# A helical minibinder against a bacterial mRNA interferase

The surface that this binder covers on its target, a bacterial mRNA interferase, is built from short stretches of strand, helix and loop. Leucine, isoleucine and valine side chains lie exposed across it, mixed with polar groups and a loop that carries phenylalanine, histidine and proline. The binder, 70 residues long, lays two helices against this surface.

Target sequence: MKQPEKIKQFDVWIADLNPPNGTEPGKVRPVVVIQTDLLNGFHPSTLICPISTNVFTKAEILRVNLGKNEAGLKVKSAILVDQVRAIDNRRLVKRLGVLSKTSKSKLMKNLKTILDLEY

Starting binder: HLTHAEQKAVAQSMFAVIDAHLVVIIVYAERKIAESPGDREADRDYKRLYRVAERLLRELRPIGARIEAS

In silico complex, binder last:
């Protein structure tokens, strides 16, 4: 088996999330890696947030909007910030790209705010 | 707009996932260290993994406790 591409924080991948985990949606869908690169490459699983094209939410803090063509995505999408999930690295099928600087910053701000972290 | 109770519930759920994942990493690193006698690179790498994961968990748990108490 060929060595997979390195998994890096803020990369966007197509992931196989079947079967569903709890109330979270399954499916084959884009995800963003949120796990620090201090852990990436040393353990066979990774923390991710899924990306979805159909997003309705009570609060904008739970979502990061991604424009068309960002990180190899073809349509407008949103990161589901509150749906953090640990997945086996083998579920990461194909790397699409990496978040823009703006989207990285928004994602980190939203994560810190939800988790009540000080800057 | 999330209420305080809703934001707390979301934060607690996210902390639970992250905490459990860091524990899995620590256990994994301990096992790999035990399985690699005489492999200096593996021993060094997995000890570093253990220390990073343990430090992150130690930093994370007071934050989770504060959120639970909020």
């Amino acid at each position: 088996m060929k060595q997979p591409e390195k998994i890096k924080q803020f990369d966007v991948w197509i992931a196989d999330l079947n079967p569903p985990n709890g109330t979270e949606p399954g499916k084959v869908r884009p995800v963003v890696v949120i796990q620090t690169d201090l852990l990436n490459g040393f353990h066979p699983s990774t923390l991710i947030c899924p990306i979805s094209t159909n997003v309705f939410t009570k609060a904008e803090i739970l979502r990061v909007n991604l424009g068309k063509n960002e990180a190899g995505l073809k349509v407008k999408s949103a990161i589901l910030v509150d749906q953090v999930r640990a997945i086996d690295n083998r579920r990461l099928v194909k790397r699409l790209g990496v978040l823009s600087k703006t989207s990285k910053s928004k994602l980190m701000k939203n994560l810190k705010t939800i988790l009540d972290l000080e800057y | 707009h999330l209420t305080h109770a809703e934001q707390k519930a979301v934060a607690q759920s996210m902390f639970a996932v992250i905490d459990a994942h860091l524990v899995v990493i620590i256990v994994y690193a301990e096992r790999k260290i035990a399985e690699s006698p005489g492999d200096r690179e593996a021993d060094r790498d997995y000890k570093r993994l253990y220390r990073v994961a343990e430090r992150l968990l130690r930093e994370l748990r007071p934050i989770g406790a504060r959120i639970e108490a909020s």

The binder's first helix runs from target Ile114 and Leu115, across target Val84 and Leu47, to target His43 and Pro44. Its second helix meets target Phe42, Leu38 and Leu39, then reaches the target's tail at Leu115 to Leu117.

Every structure here is computed, and every verdict on binding is a prediction from a modelled interface, not a measurement. Each round mutates the best binder so far, called the incumbent, and compares the variant with it. Mutations carry forward only when their variant becomes the incumbent.

## The first helix and the residues around it

In round 1, changing methionine 14 to histidine and alanine 53 to valine is predicted to hurt binding severely. Binder Met14 lies against target Asp82, Val84, Ile114 and Leu115, while binder Ala53 only grazes target Leu39. The variant cannot be placed reliably on the target. A polar ring may suit the largely hydrophobic site of Met14 poorly, but the two effects cannot be separated.

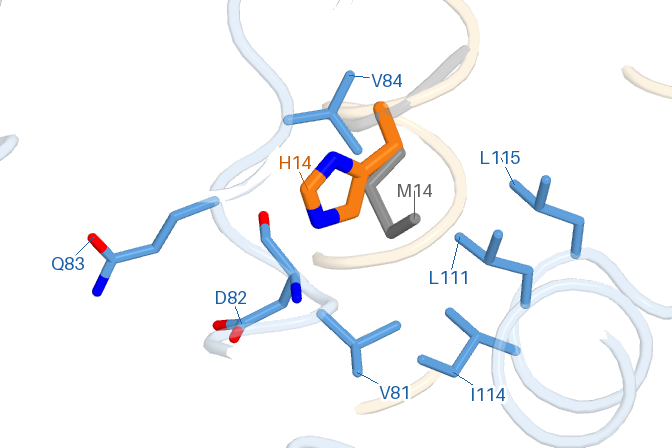
Methionine 14 to histidine, overlaid on the incumbent's pose, with the old side chain gray, the new one orange and target residues, including Asp82, Val84 and Ile114, blue. The close-ups each come from a single predicted structure, whose polar contacts are dashed; some don't hold up in repeat predictions, and the text doesn't count them.

Round 2 examines leucine 22 to aspartate with isoleucine 67 to valine. Predicted binding is greatly diminished. Binder Leu22 brushes target Leu39, and binder Ile67 rests on target Leu115; after mutation, no dependable complex emerges. A charge near one leucine, a shorter side chain against the other, or both could be responsible.

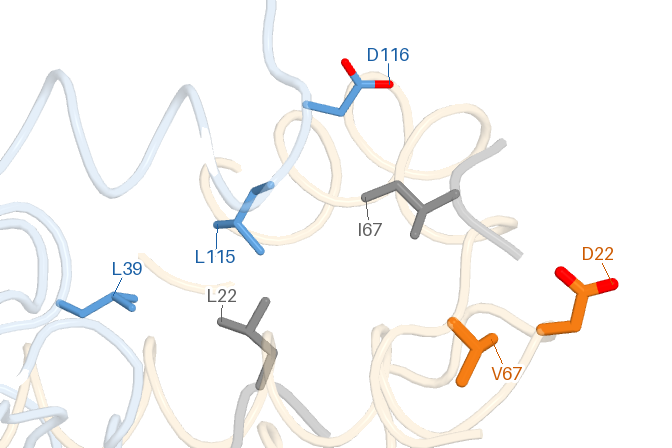
Leucine 22 to aspartate and isoleucine 67 to valine, overlaid on the incumbent's pose beside target Leu39, Leu115 and Asp116.

For round 3, isoleucine 18 to tyrosine, the computed binding outlook is strongly negative. Binder Ile18 sits mid-helix against Leu47 on a target strand. With tyrosine, the binding arrangement becomes uncertain, which suggests too little room for a long ring with a polar tip.

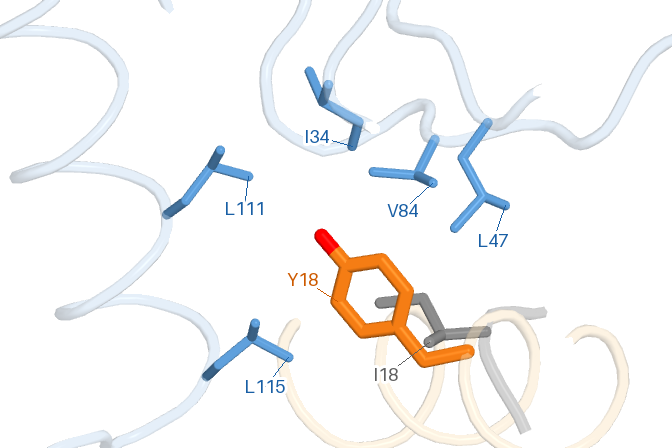
Isoleucine 18 to tyrosine among target Ile34, Leu47, Val84 and Leu111.

The round 4 variant, tyrosine 28 to alanine, shows a large loss in predicted affinity. Binder Tyr28 lies against target His43 and Pro44, whose rings are natural partners for an aromatic side chain. The alanine variant has no convincing placement, possibly because a methyl group cannot replace that contact and no other mutation compensates.

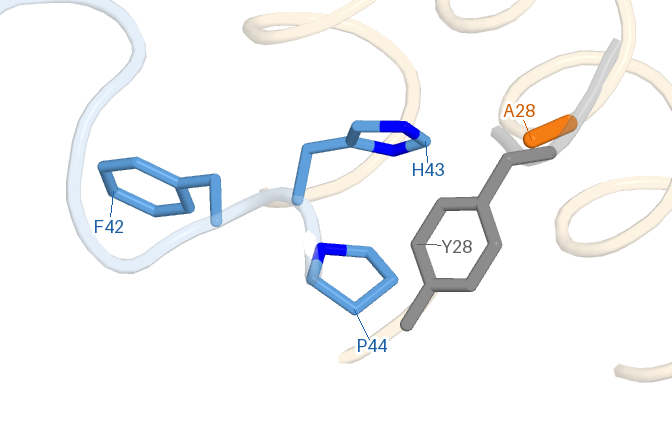
Tyrosine 28 to alanine beside target Phe42, His43 and Pro44.

In round 5, changing tyrosine 28 to serine and isoleucine 67 to phenylalanine is predicted to be roughly neutral, so the incumbent stays. Binder Ser28 scarcely reaches target His43, and binder Ile25 and Asp45 lose target Leu39 and Phe42, respectively. Binder Phe67, however, keeps target Leu115 and adds Asp116. It may offset those losses, or serine may simply be tolerated better than alanine.

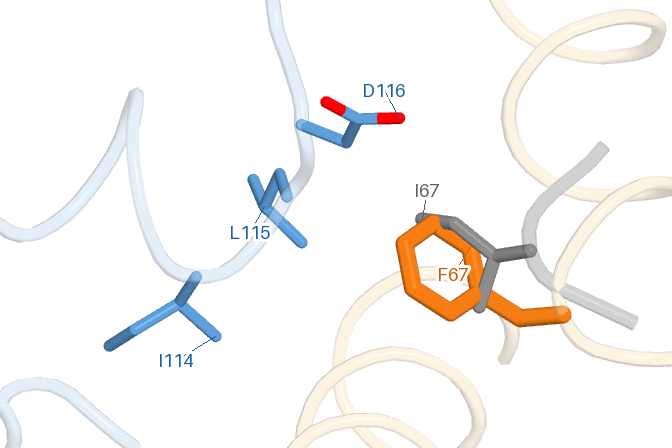
Isoleucine 67 to phenylalanine beside target Ile114, Leu115 and Asp116.

Round 6 examines methionine 14 to isoleucine. Predicted binding is enhanced, and the variant becomes the incumbent. Binder Ile14 touches the same target residues, Asp82, Val84, Ile114 and Leu115, while binder Asp45 slips off target Phe42. The contacts do not explain the gain. Perhaps the less flexible isoleucine fills this hydrophobic site while giving up less freedom of movement.

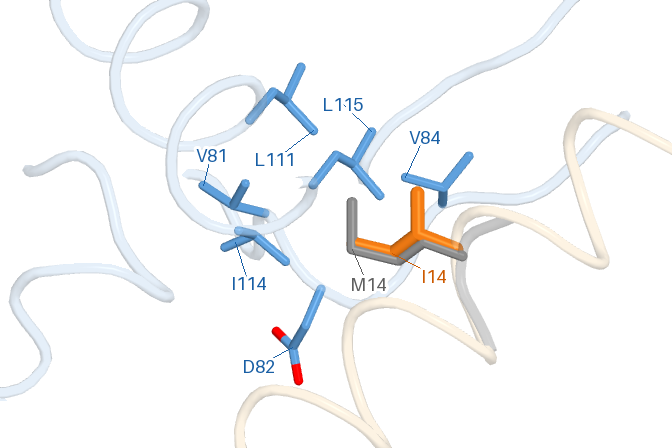
Methionine 14 to isoleucine among target Asp82, Val84, Ile114 and Leu115.

For round 7, isoleucine 14 to lysine, the modelled outlook is sharply negative. Lysine could in principle pair with target Asp82, but no reliable complex results. The site's other target partners, Val84, Ile114 and Leu115, are nonpolar, so burying a charge is probably costly.

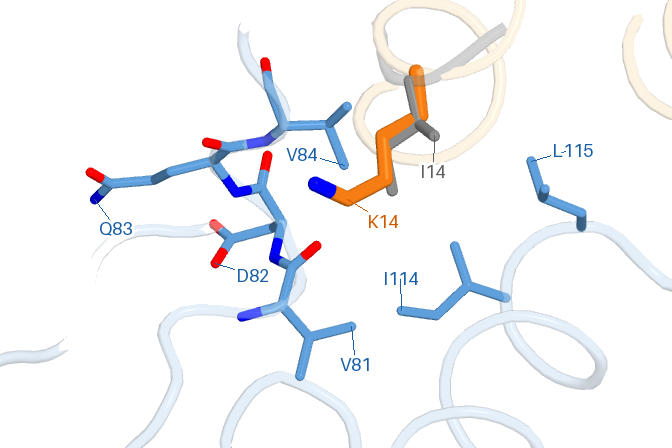
Isoleucine 14 to lysine, overlaid on the incumbent's pose among target Asp82, Val84, Ile114 and Leu115.

## The target's tail and the loop around Leu39

The round 8 variant, glutamine 7 to arginine with tyrosine 28 to phenylalanine, shows essentially no change in computed affinity and is not kept. Binder Gln7 hydrogen-bonds to the backbone of target Thr113, whereas arginine finds no lasting partner. Binder Phe28 retains target His43 and Pro44, and binder Asp45 regains target Phe42. Neither that hydrogen bond nor the tyrosine hydroxyl appears essential.

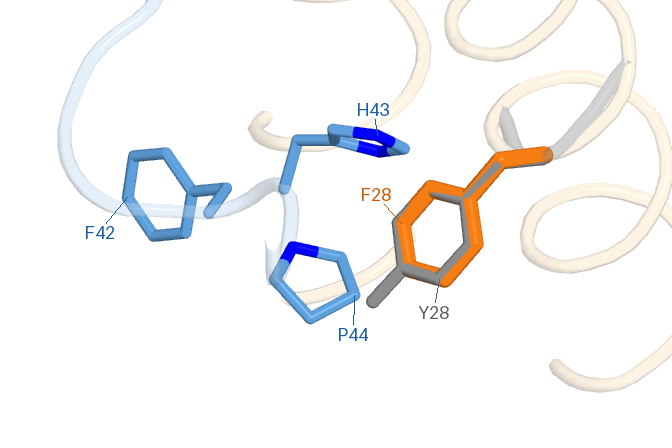
Tyrosine 28 to phenylalanine beside target Phe42, His43 and Pro44.

In round 9, changing isoleucine 63 to arginine is predicted to be about neutral, and the incumbent stands. Binder Ile63, late in the second helix, leans on target Leu117; arginine merely skims target Asp116. New contacts may compensate, since binder Gln7 and Ile67 now meet target Leu117, and binder Phe15 meets target Leu115.

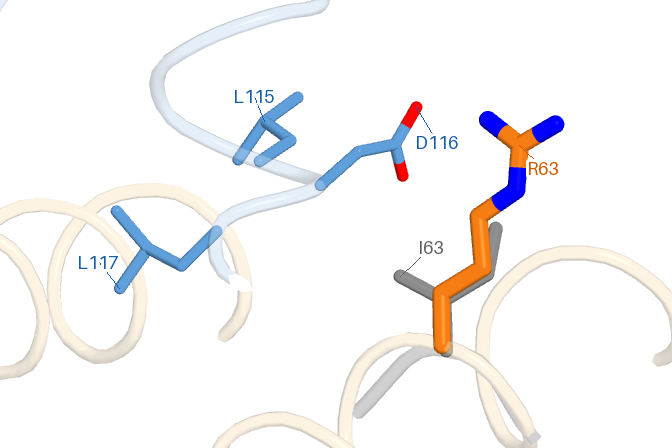
Isoleucine 63 to arginine near target Leu115, Asp116 and Leu117.

Round 10 examines isoleucine 25 to leucine. Modelled binding is greatly diminished. Binder Ile25 fits against target Leu39 and His43, and the leucine variant has no trustworthy bound structure. The two side chains match in size and are both hydrophobic, so the position of the branch probably matters.

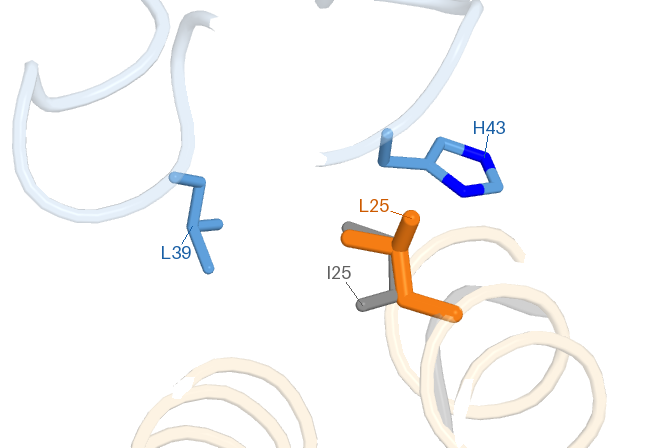
Isoleucine 25 to leucine, overlaid on the incumbent's pose beside target Leu39 and His43.

For round 11, alanine 11 to tyrosine, the predicted outlook is very poor. Binder Ala11 reaches target Ile114 with only a methyl group, implying that the helix passes close by. The variant's placement is uncertain, and a plausible reading is that the ring holds the surfaces apart.

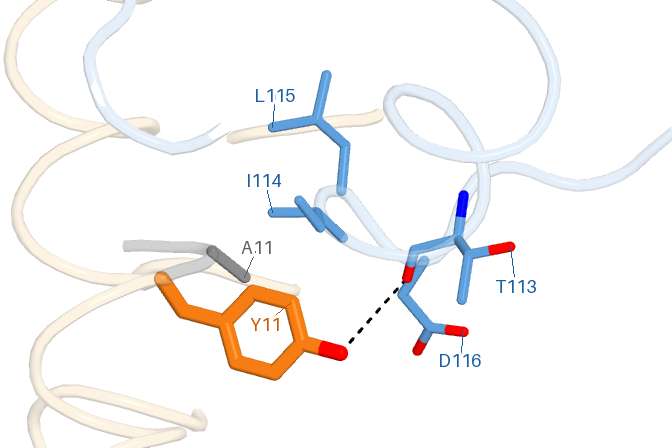
Alanine 11 to tyrosine beside target Thr113, Ile114, Leu115 and Asp116.

The round 12 variant, valine 52 to phenylalanine, suffers a large loss in predicted affinity. Binder Val52, on the second helix, touches target Leu38 and Leu39. Phenylalanine keeps both and adds target Thr36, and binder Asp45 picks up target Phe42. Yet binder Ile18 loses target Leu47, and binder Leu56 loses target Leu39. The larger side chain seems to gain local contact by disturbing the fit elsewhere.

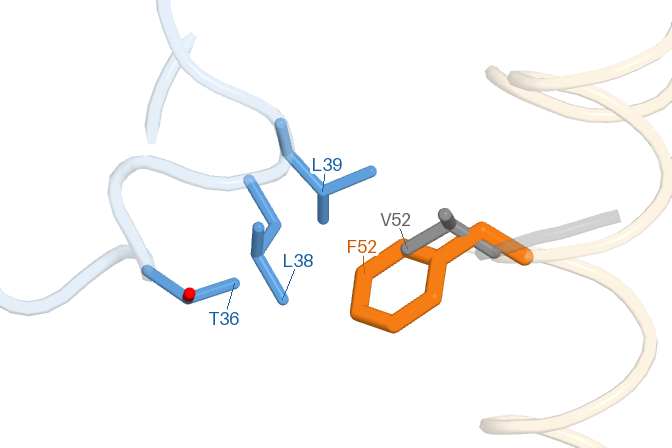
Valine 52 to phenylalanine beside target Thr36, Leu38 and Leu39.

## The margins of the interface

In round 13, changing tyrosine 46 to leucine and arginine 48 to serine is predicted to hurt binding badly. Both original residues, on the second helix, lightly touch target Phe42, and the arginine also grazes target Leu38. Such faint contacts do not explain why the variant lacks a reliable placement. These residues may instead support the binder's own fold.

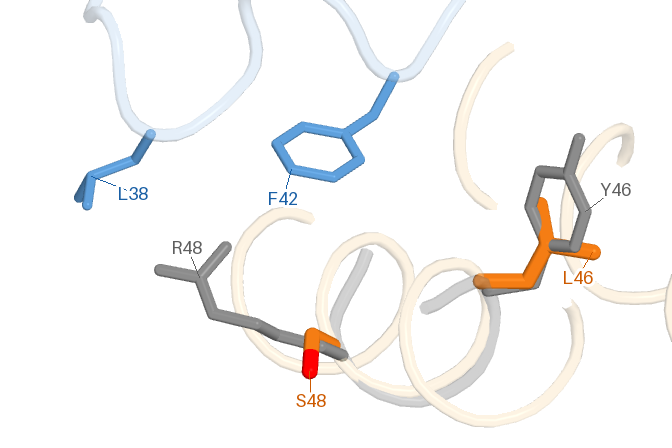
Tyrosine 46 to leucine and arginine 48 to serine, overlaid on the incumbent's pose near target Leu38 and Phe42.

Round 14 examines phenylalanine 15 to valine. Computed binding is enhanced, and Val15 joins Ile14 in the incumbent. Old and new side chains alike only brush target Leu115, but binder Ala11, one helical turn away, now settles against it. Removing the ring may let the first helix sit closer.

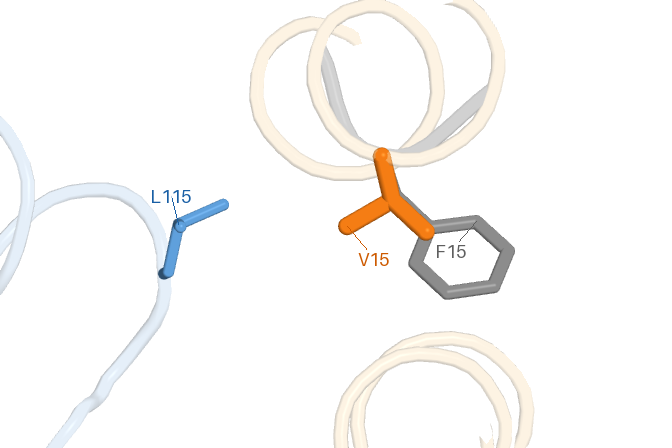
Phenylalanine 15 to valine near target Leu115.

For round 15, valine 10 to isoleucine, the predicted outlook is about neutral, and the mutation is not kept. Binder Val10 touches target Asp82, and isoleucine also reaches target Leu62. The added hydrophobic contact apparently contributes little.

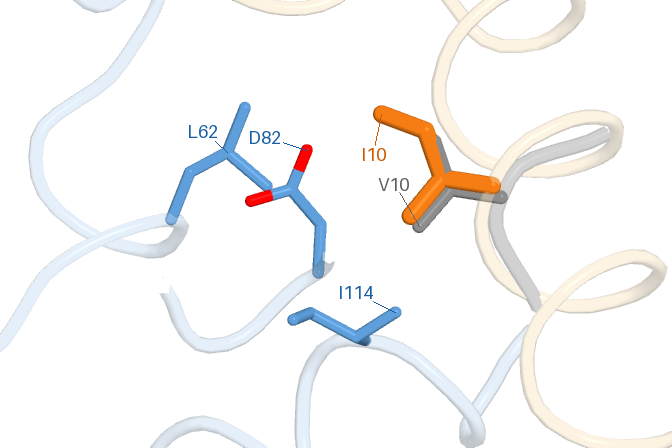
Valine 10 to isoleucine near target Leu62, Asp82 and Ile114.

## Around target Phe42, His43 and Ile114

The round 16 variant, valine 24 to aspartate with aspartate 45 to isoleucine, shows a gain in predicted affinity, and both mutations enter the incumbent. Binder position 24 hardly reaches target His43 before or after. Binder position 45 meets target Phe42 in both models, but now offers the ring a hydrocarbon in place of a charge. Farther away, binder Arg66 gains hydrogen bonds to the backbone of target Leu115 and Asp116 and rests against the latter. The isoleucine is a plausible contributor, although neither mutation is tested alone.

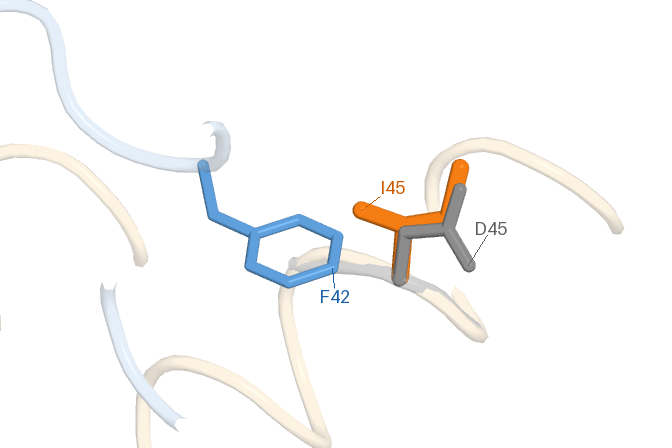
Aspartate 45 to isoleucine beside target Phe42.

In round 17, changing isoleucine 25 to arginine and arginine 48 to methionine is expected to hurt binding severely. Binder Ile25 lies against target Leu39 and His43, while binder Arg48 only skirts target Leu38 and Phe42. No credible complex emerges for the variant. Since even leucine is poorly tolerated at position 25, a long charged residue there is the likelier cause, though the methionine may contribute.

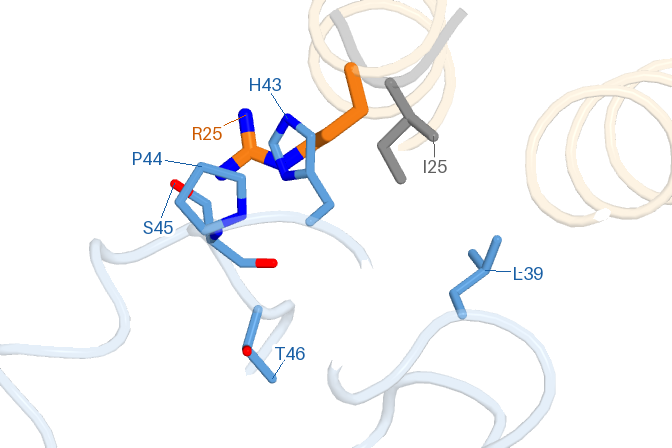
Isoleucine 25 to arginine, overlaid on the incumbent's pose near target Leu39, His43, Pro44 and Ser45.

Round 18 examines alanine 11 to arginine with tyrosine 28 to valine. Predicted binding is greatly diminished. Binder Arg11 keeps target Ile114 and hydrogen-bonds to its backbone but loses target Leu115, while binder Val28 keeps target His43 and loses Pro44. Binder Gln7 and Arg66 lose their hydrogen bonds to target Thr113 and Leu115, respectively, and Arg66 no longer rests against target Asp116. New contacts from binder Leu2 to target Lys58 and binder Leu49 to target Leu39 do not make up the difference. Crowding at position 11 and reduced coverage at position 28 may both matter.

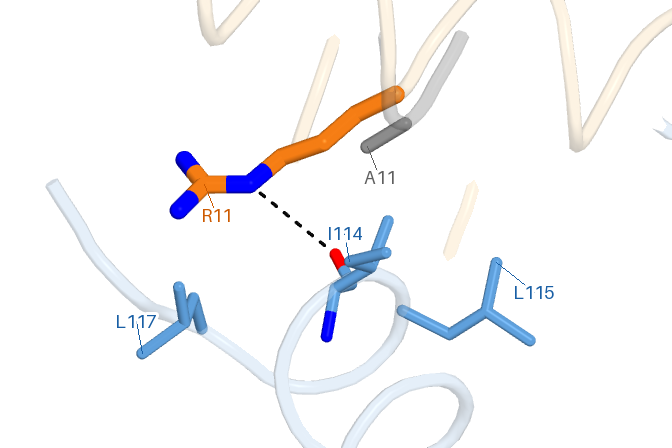
Alanine 11 to arginine near target Ile114, Leu115 and Leu117.

## The interface as a whole

The best design is the round 16 incumbent, predicted to bind far better than the start. It carries methionine 14 to isoleucine, phenylalanine 15 to valine, valine 24 to aspartate and aspartate 45 to isoleucine, and its interface is modelled with confidence.

Final binder: HLTHAEQKAVAQSIVAVIDAHLVDIIVYAERKIAESPGDREADRIYKRLYRVAERLLRELRPIGARIEAS

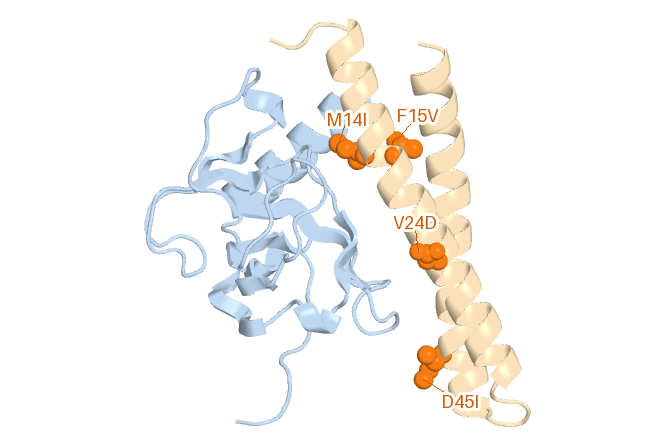
The final complex, with the target pale blue, the binder pale orange and the side chains that differ from the start as orange spheres.

The predictions favor a closely fitted hydrophobic face on the binder's first helix: a small Ala11 against target Ile114 and Leu115, Ile14 against target Val84 and Ile114, Ile18 against target Leu47, and Ile25 against target Leu39 and His43. Beside that face, they prefer valine to phenylalanine at position 15. At position 28, either tyrosine or phenylalanine covers target His43 and Pro44; of the smaller residues tried, only serine, accompanied by binder Phe67, holds level.

On the second helix, they favor a compact Val52 against target Leu38 and Leu39, and a nonpolar Ile45 against target Phe42, at least in combination with binder Asp24. Binder His21 hydrogen-bonds to target Gln35, and binder Arg66 engages the tail's backbone and forms a salt bridge with target Asp116, although neither is tested by mutation. Binder positions 7, 10 and 63 appear more forgiving.

The predictions argue against bulky residues at binder positions 11, 18 and 52, a charge at 14, a change of shape at 25, and replacing Tyr46 and Arg48 together. On this surface, they favor side chains that fit the available space over those that simply touch more of the target.